# Mutating a minibinder against a response regulatory domain

The site on this target, a response regulatory domain-containing protein, posed a problem of mixed chemistry. Nonpolar side chains lay among charged ones of both signs, and any partner had to repay the cost of displacing water from them. The starting design was a helical minibinder of 90 residues.

Target sequence: MLIVDDHAGFRRVARRLLEARGLDVVGEAGNGREALAMTEQLCPQVVVLDVLLPDMDGFVVAHELAGLPAPPRVVLISSLTRAELGTRLDAVPVAGFLAKEDLSAERLAELAGPPPCPG

Starting binder sequence: SEKEKRIRAARRIVRRLAALAVKYKNQPEKLAEFRREASDLEREYDRLAPKMSEEEKDNFLVDLMLALQDAKVDPEIRKEALSIMKPYFR

All structures and effects on binding were computed predictions, not measurements. Each trial mutated the template, meaning the best design up to that point, and only an improvement replaced it.

## Trial 1: D to Q at position 58, Q to G at 69, D to Q at 70

Predicted binding decreased. The binder's D58 and D70 had formed salt bridges with target R12 and R21, which neutral glutamines could not, and G69 lost a hydrogen bond to the target's L103 backbone. The pose also shifted, perhaps because several polar anchors went together.

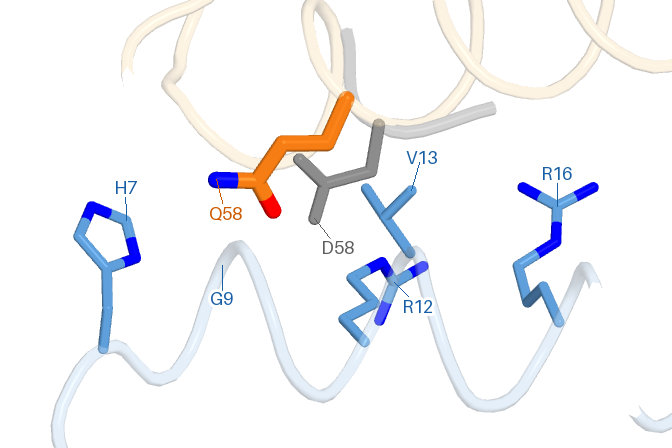
D to Q at position 58, with the old side chain gray, the new one orange, and target H7, G9, R12, V13 and R16 blue. Dashes in these pictures mark polar contacts in a single prediction; only those that persist from model to model count as bonds in the text.

## Trial 2: E to D at position 55, D to L at 58, V to T at 62

Versus the template, this variant was predicted to bind about equally well. Binder L58 gave up the salt bridge to target R12, but D55 took it over, while binder D63 replaced E55 as the partner of target R16. This exchange plausibly offset the losses.

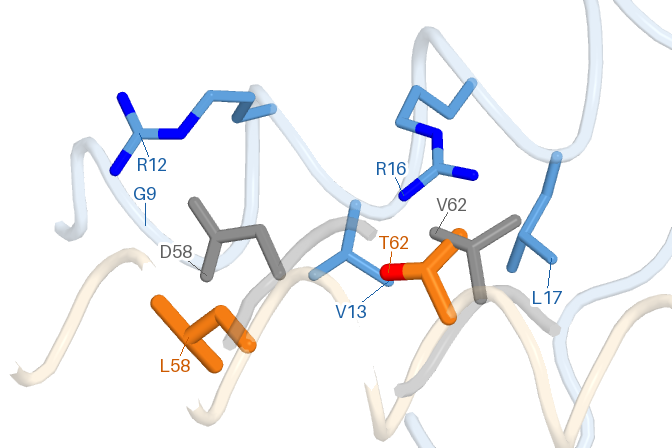
D to L at position 58 and V to T at 62, beside target R12, V13, R16 and L17.

## Trial 3: V to I at position 62, Y to F at 88

In the modelled complex, these mutations sharply reduced affinity. Binder I62 kept target V13 and R16 but lost L17. Without its hydroxyl, the binder's ring at 88 left target G9 for F10 and V13. Either change of fit could have been responsible.

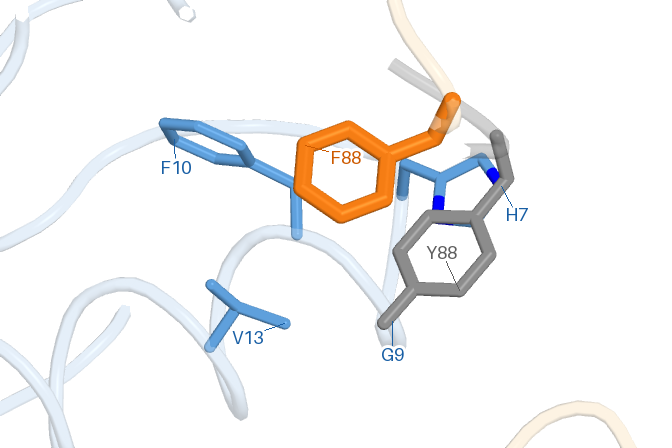
Y to F at position 88, near target H7, G9, F10 and V13.

## Trial 4: E to Y at position 55, Y to M at 88

The prediction marked this as probably a neutral change. Binder residue 55 traded its salt bridge with target R16 for packing against R12, and binder M88 still lay against target H7, though not G9. Neither lost contact appeared indispensable.

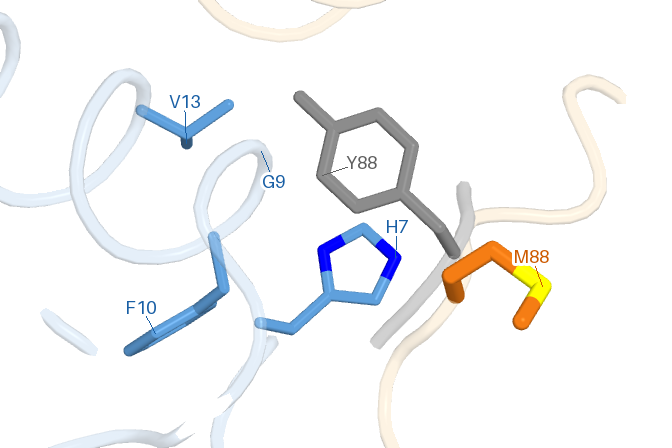
Y to M at position 88, near target H7, G9, F10 and V13.

## Trial 5: N to G at position 59, D to Q at 70, K to H at 79

Predicted binding fell steeply. The original residues had made polar contacts with target R16, R21 and E101, respectively, and glycine can also loosen a helix. The variant could not be placed reliably, so no new contacts could be read.

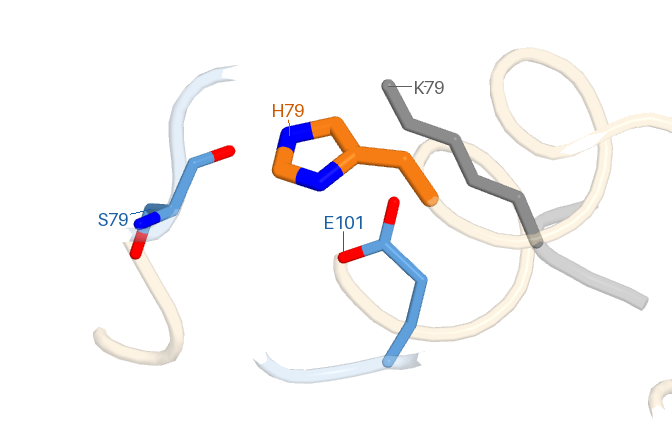
K to H at binder position 79, near target S79 and E101.

## Trial 6: L to P at position 61, V to I at 62

Against the template, this was expected to be much the weaker binder. Both original residues had rested on target V13, and no dependable arrangement emerged without them. Proline, lacking a backbone amide hydrogen, may have disrupted the binder's third helix, although its effect was not isolated.

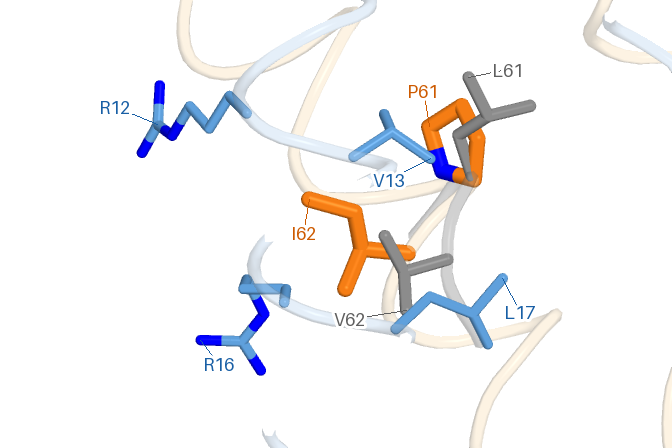
L to P at position 61 and V to I at 62, beside target R12, V13, R16 and L17.

## Trial 7: A to P at position 32, D to E at 58

These mutations enhanced modelled affinity and entered the template. Binder E58 retained the contacts with target R12 and V13, while P32 had no steady target contact. Binder N59 gained packing against target R16 as E55 lost its salt bridge there. These shifts did not clearly explain the gain.

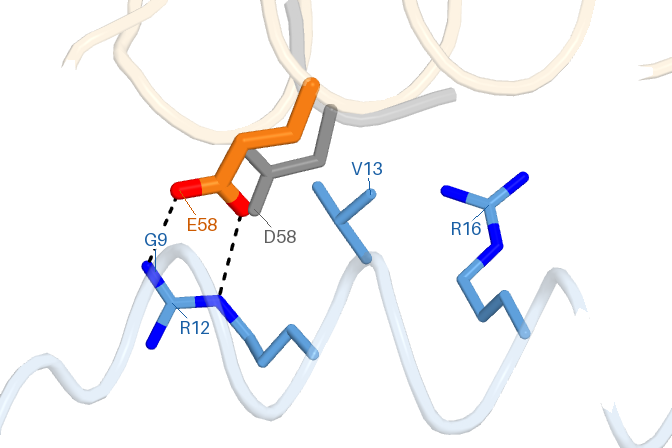
D to E at position 58, near target G9, R12, V13 and R16.

## Trial 8: A to L at position 18, A to K at 38

This pair was predicted to be neutral and was not retained. Neither position steadily touched the target. Elsewhere, binder K79 lost its hold on target E101, suggesting that this pairing was dispensable.

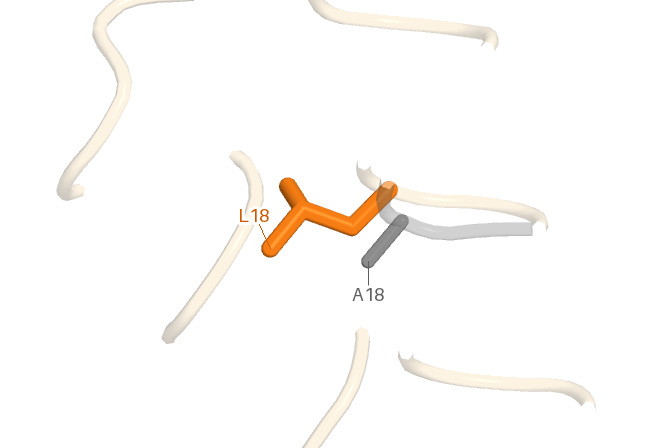
A to L at position 18, with no target residue near enough to draw.

## Trial 9: N to D at position 59, K to G at 72

Predicted binding increased, and both mutations were carried forward. Binder D59 turned a hydrogen bond with target R16 into a salt bridge, adding charge with little change of shape. That was a plausible cause, although the binder's loop residue G72, with no steady target contact, might have helped indirectly.

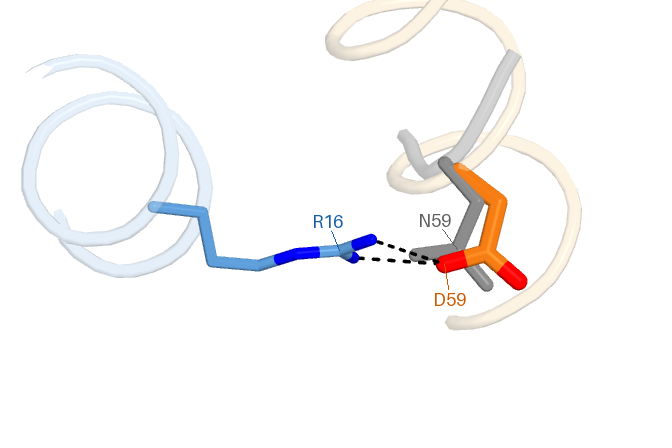
N to D at position 59, beside target R16.

## Trial 10: L to E at position 66, K to L at 79

Compared with the template, the variant was predicted to bind far more weakly. Binder L66 had covered target L17, whereas E66 only grazed L17 and A20. A carboxylate probably suited this nonpolar patch poorly, though binder L79, now against target E101, may have shared the blame.

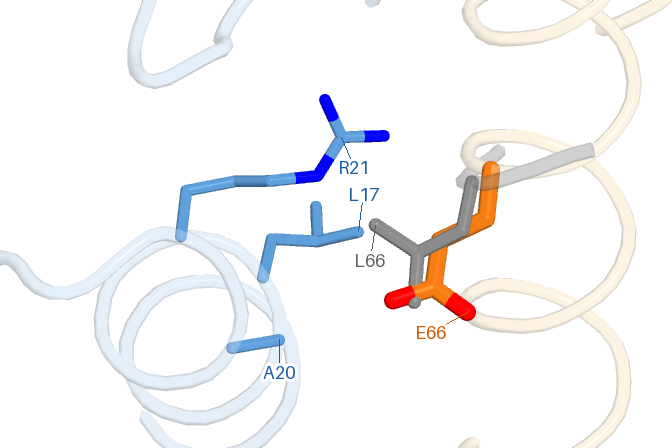
L to E at position 66, near target L17, A20 and R21.

## Trial 11: M to W at position 65, F to Y at 89, R to D at 90

Together these greatly reduced computed affinity. The bulkier binder W65 added contacts with target V13 and K100, while Y89 lost target K100 and E101, suggesting competition for space. Reversing the charge at binder position 90 also removed a salt bridge to target D6.

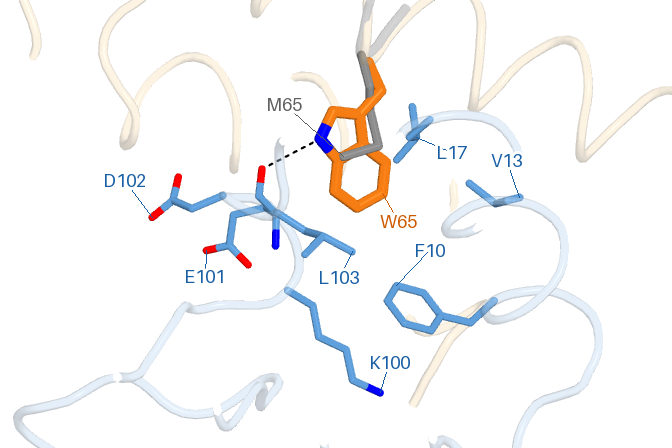
M to W at position 65, near target V13, L17, K100 and E101.

## Trial 12: L to Q at position 61

The prediction pointed to a far worse binder. Binder Q61 still met target V13, but binder Y88 lost target H7 and G9. This single mutation suggested that leucine both supplied a nonpolar surface and supported neighbouring contacts in a way that a polar amide could not.

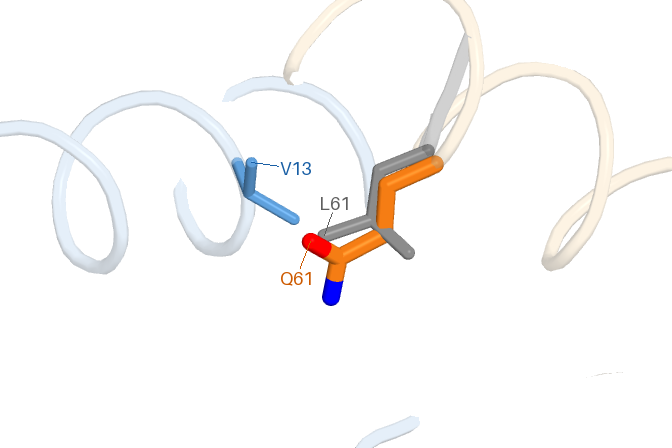
L to Q at position 61, beside target V13.

## Trial 13: N to G at position 26

Predicted binding rose, and G26 joined the template. This binder loop position made no steady target contact before or after, so the contacts offered no explanation. Glycine may have eased a turn in the backbone.

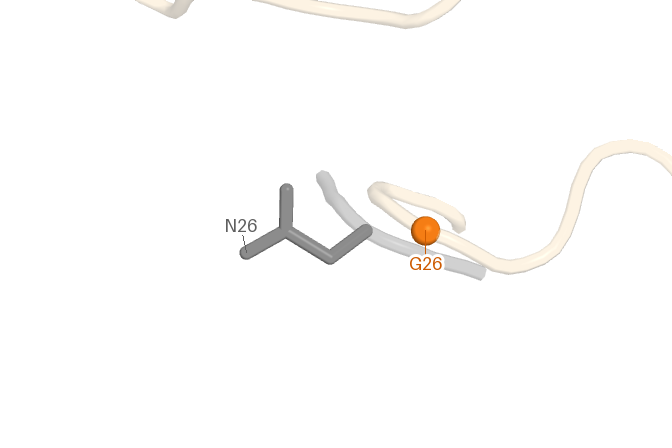
N to G at position 26, with no target residue near enough to draw.

## Trial 14: E to Q at position 58, Y to E at 88

Versus the template, this was expected to be a much weaker binder. Binder Q58 held target R12 by a hydrogen bond in place of a salt bridge, and E88 only brushed target H7, where tyrosine had covered H7 and G9. Both losses may have mattered.

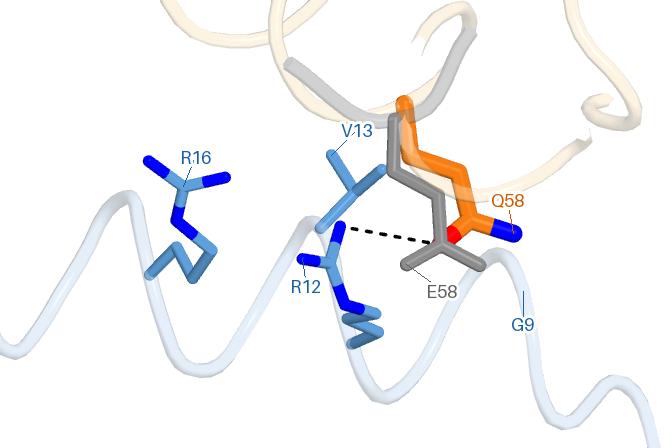
E to Q at position 58, near target G9, R12, V13 and R16.

## Trial 15: D to S at position 59, L to F at 66, Y to W at 88

In the modelled complex, this set was strongly affinity-reducing. Binder S59 lost the salt bridge to target R16. Binder F66 spread onto target A20 and R21, and W88 exchanged target G9 for F10. The larger rings either fitted poorly or failed to repay the lost charge.

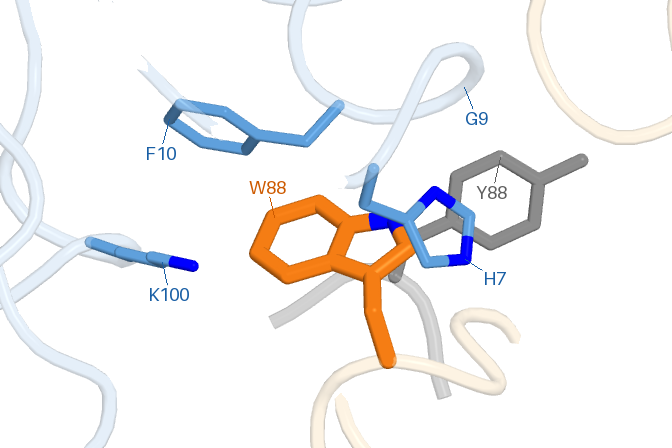
Y to W at position 88, near target H7, G9, F10 and K100.

## Trial 16: R to E at position 11, K to A at 51, E to D at 58

The prediction indicated a better binder, which became the template. The restored binder D58 still engaged target R12 and V13, and binder E11 and A51 had no steady target contact, leaving the gain unexplained. A more negative net charge may have suited the arginine-rich site.

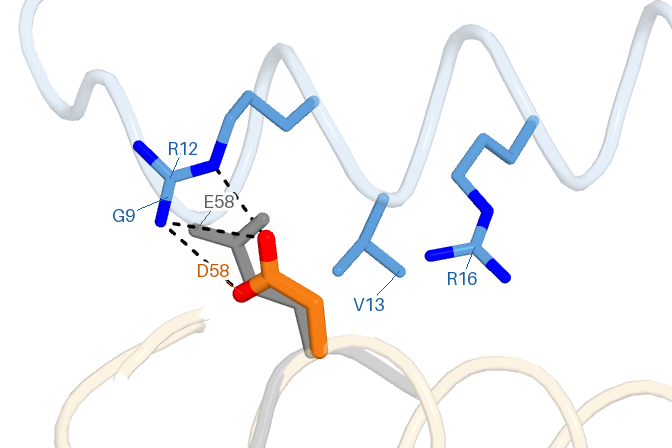
E to D at position 58, near target G9, R12, V13 and R16.

## Trial 17: L to M at position 61, L to I at 66

Predicted binding dropped markedly. Binder M61 still touched target V13, while I66 kept target L17 but lost A20. So small a change in contacts hardly explained the result, but since both replacements were nonpolar, side-chain shape probably mattered.

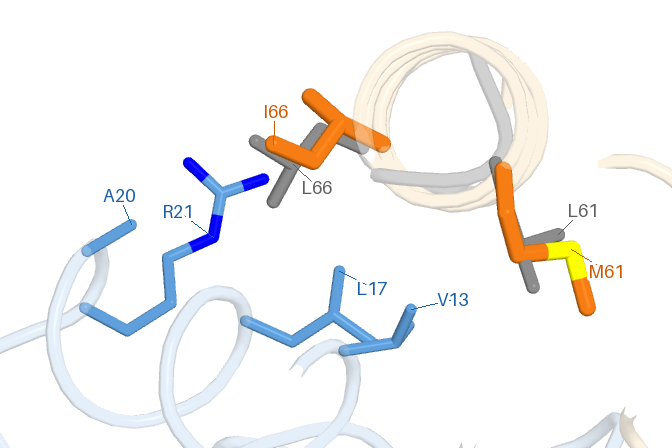
L to M at position 61 and L to I at 66, near target V13, L17, A20 and R21.

## Trial 18: D to N at position 58, P to V at 75, L to A at 82

Relative to the template, the variant was predicted to be far weaker, and its placement was uncertain. Binder N58 lacked the charge that had paired with target R12, and A82 lacked the bulk that had met target E101. Binder P75 had only skimmed target D102. Their separate effects were unknown.

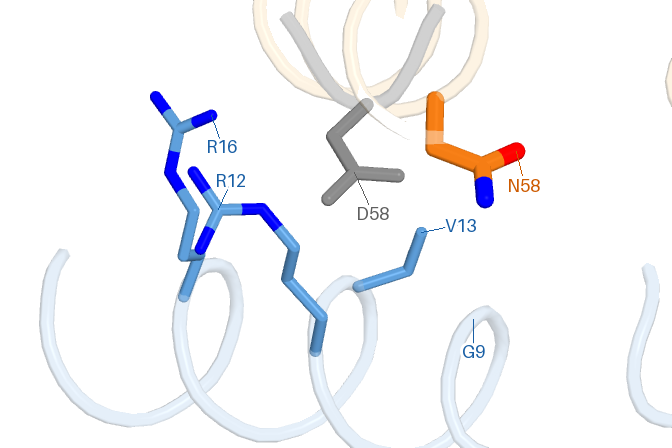
D to N at position 58, near target G9, R12, V13 and R16.

## Trial 19: P to H at position 87, Y to T at 88, R to E at 90

These mutations severely reduced modelled affinity. The binder's tail lost backbone hydrogen bonds with target H7 and K100, and the short T88 did not reproduce tyrosine's packing against target G9 and V13. Much of the tail appeared to have let go.

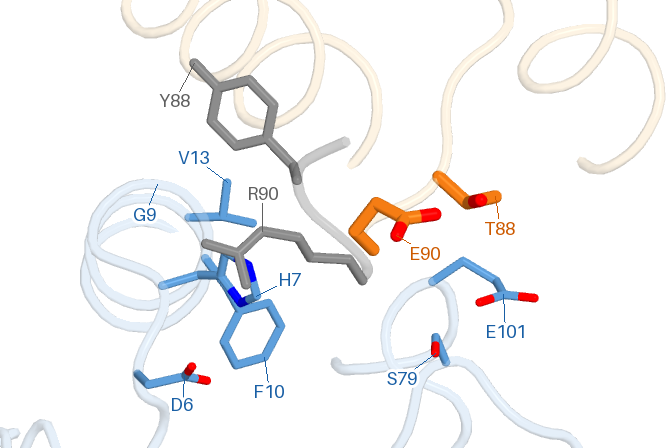
Y to T at position 88 and R to E at 90, near target D6, H7, G9, V13 and S79.

## The final design and what the target asked of it

The best design came from trial 16 and was predicted, with a confident interface, to bind far better than the start. It carried R to E at position 11, N to G at 26, A to P at 32, K to A at 51, N to D at 59 and K to G at 72. Of these, only D59 steadily contacted the target.

Final binder sequence: SEKEKRIRAAERIVRRLAALAVKYKGQPEKLPEFRREASDLEREYDRLAPAMSEEEKDDFLVDLMLALQDAGVDPEIRKEALSIMKPYFR

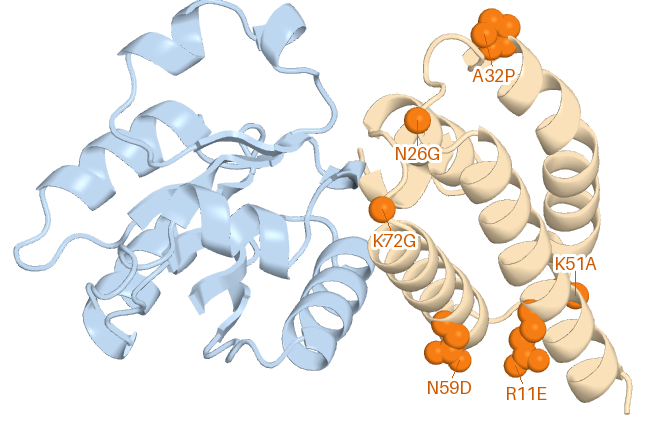
The final complex, with the target pale blue, the binder pale orange and side chains differing from the start as orange spheres.

The predictions favored a nonpolar strip of binder L61, V62, M65 and L66 over target V13, L17 and A20, bordered by binder carboxylates at 58, 59 and 70 facing target R12, R16 and R21. Binder Q69 hydrogen-bonded to the target's L103 backbone, while binder R78 and L82 met target D102 and E101. In the binder's tail, aromatic Y88 and F89 covered target G9, F10 and V13, although a variant with methionine at 88 was tolerated.

They disfavored a polar residue at binder position 61 and, judging from combined mutations, reshaping the nonpolar strip, putting a short or charged residue at 88, or removing an acid without giving its target arginine another partner.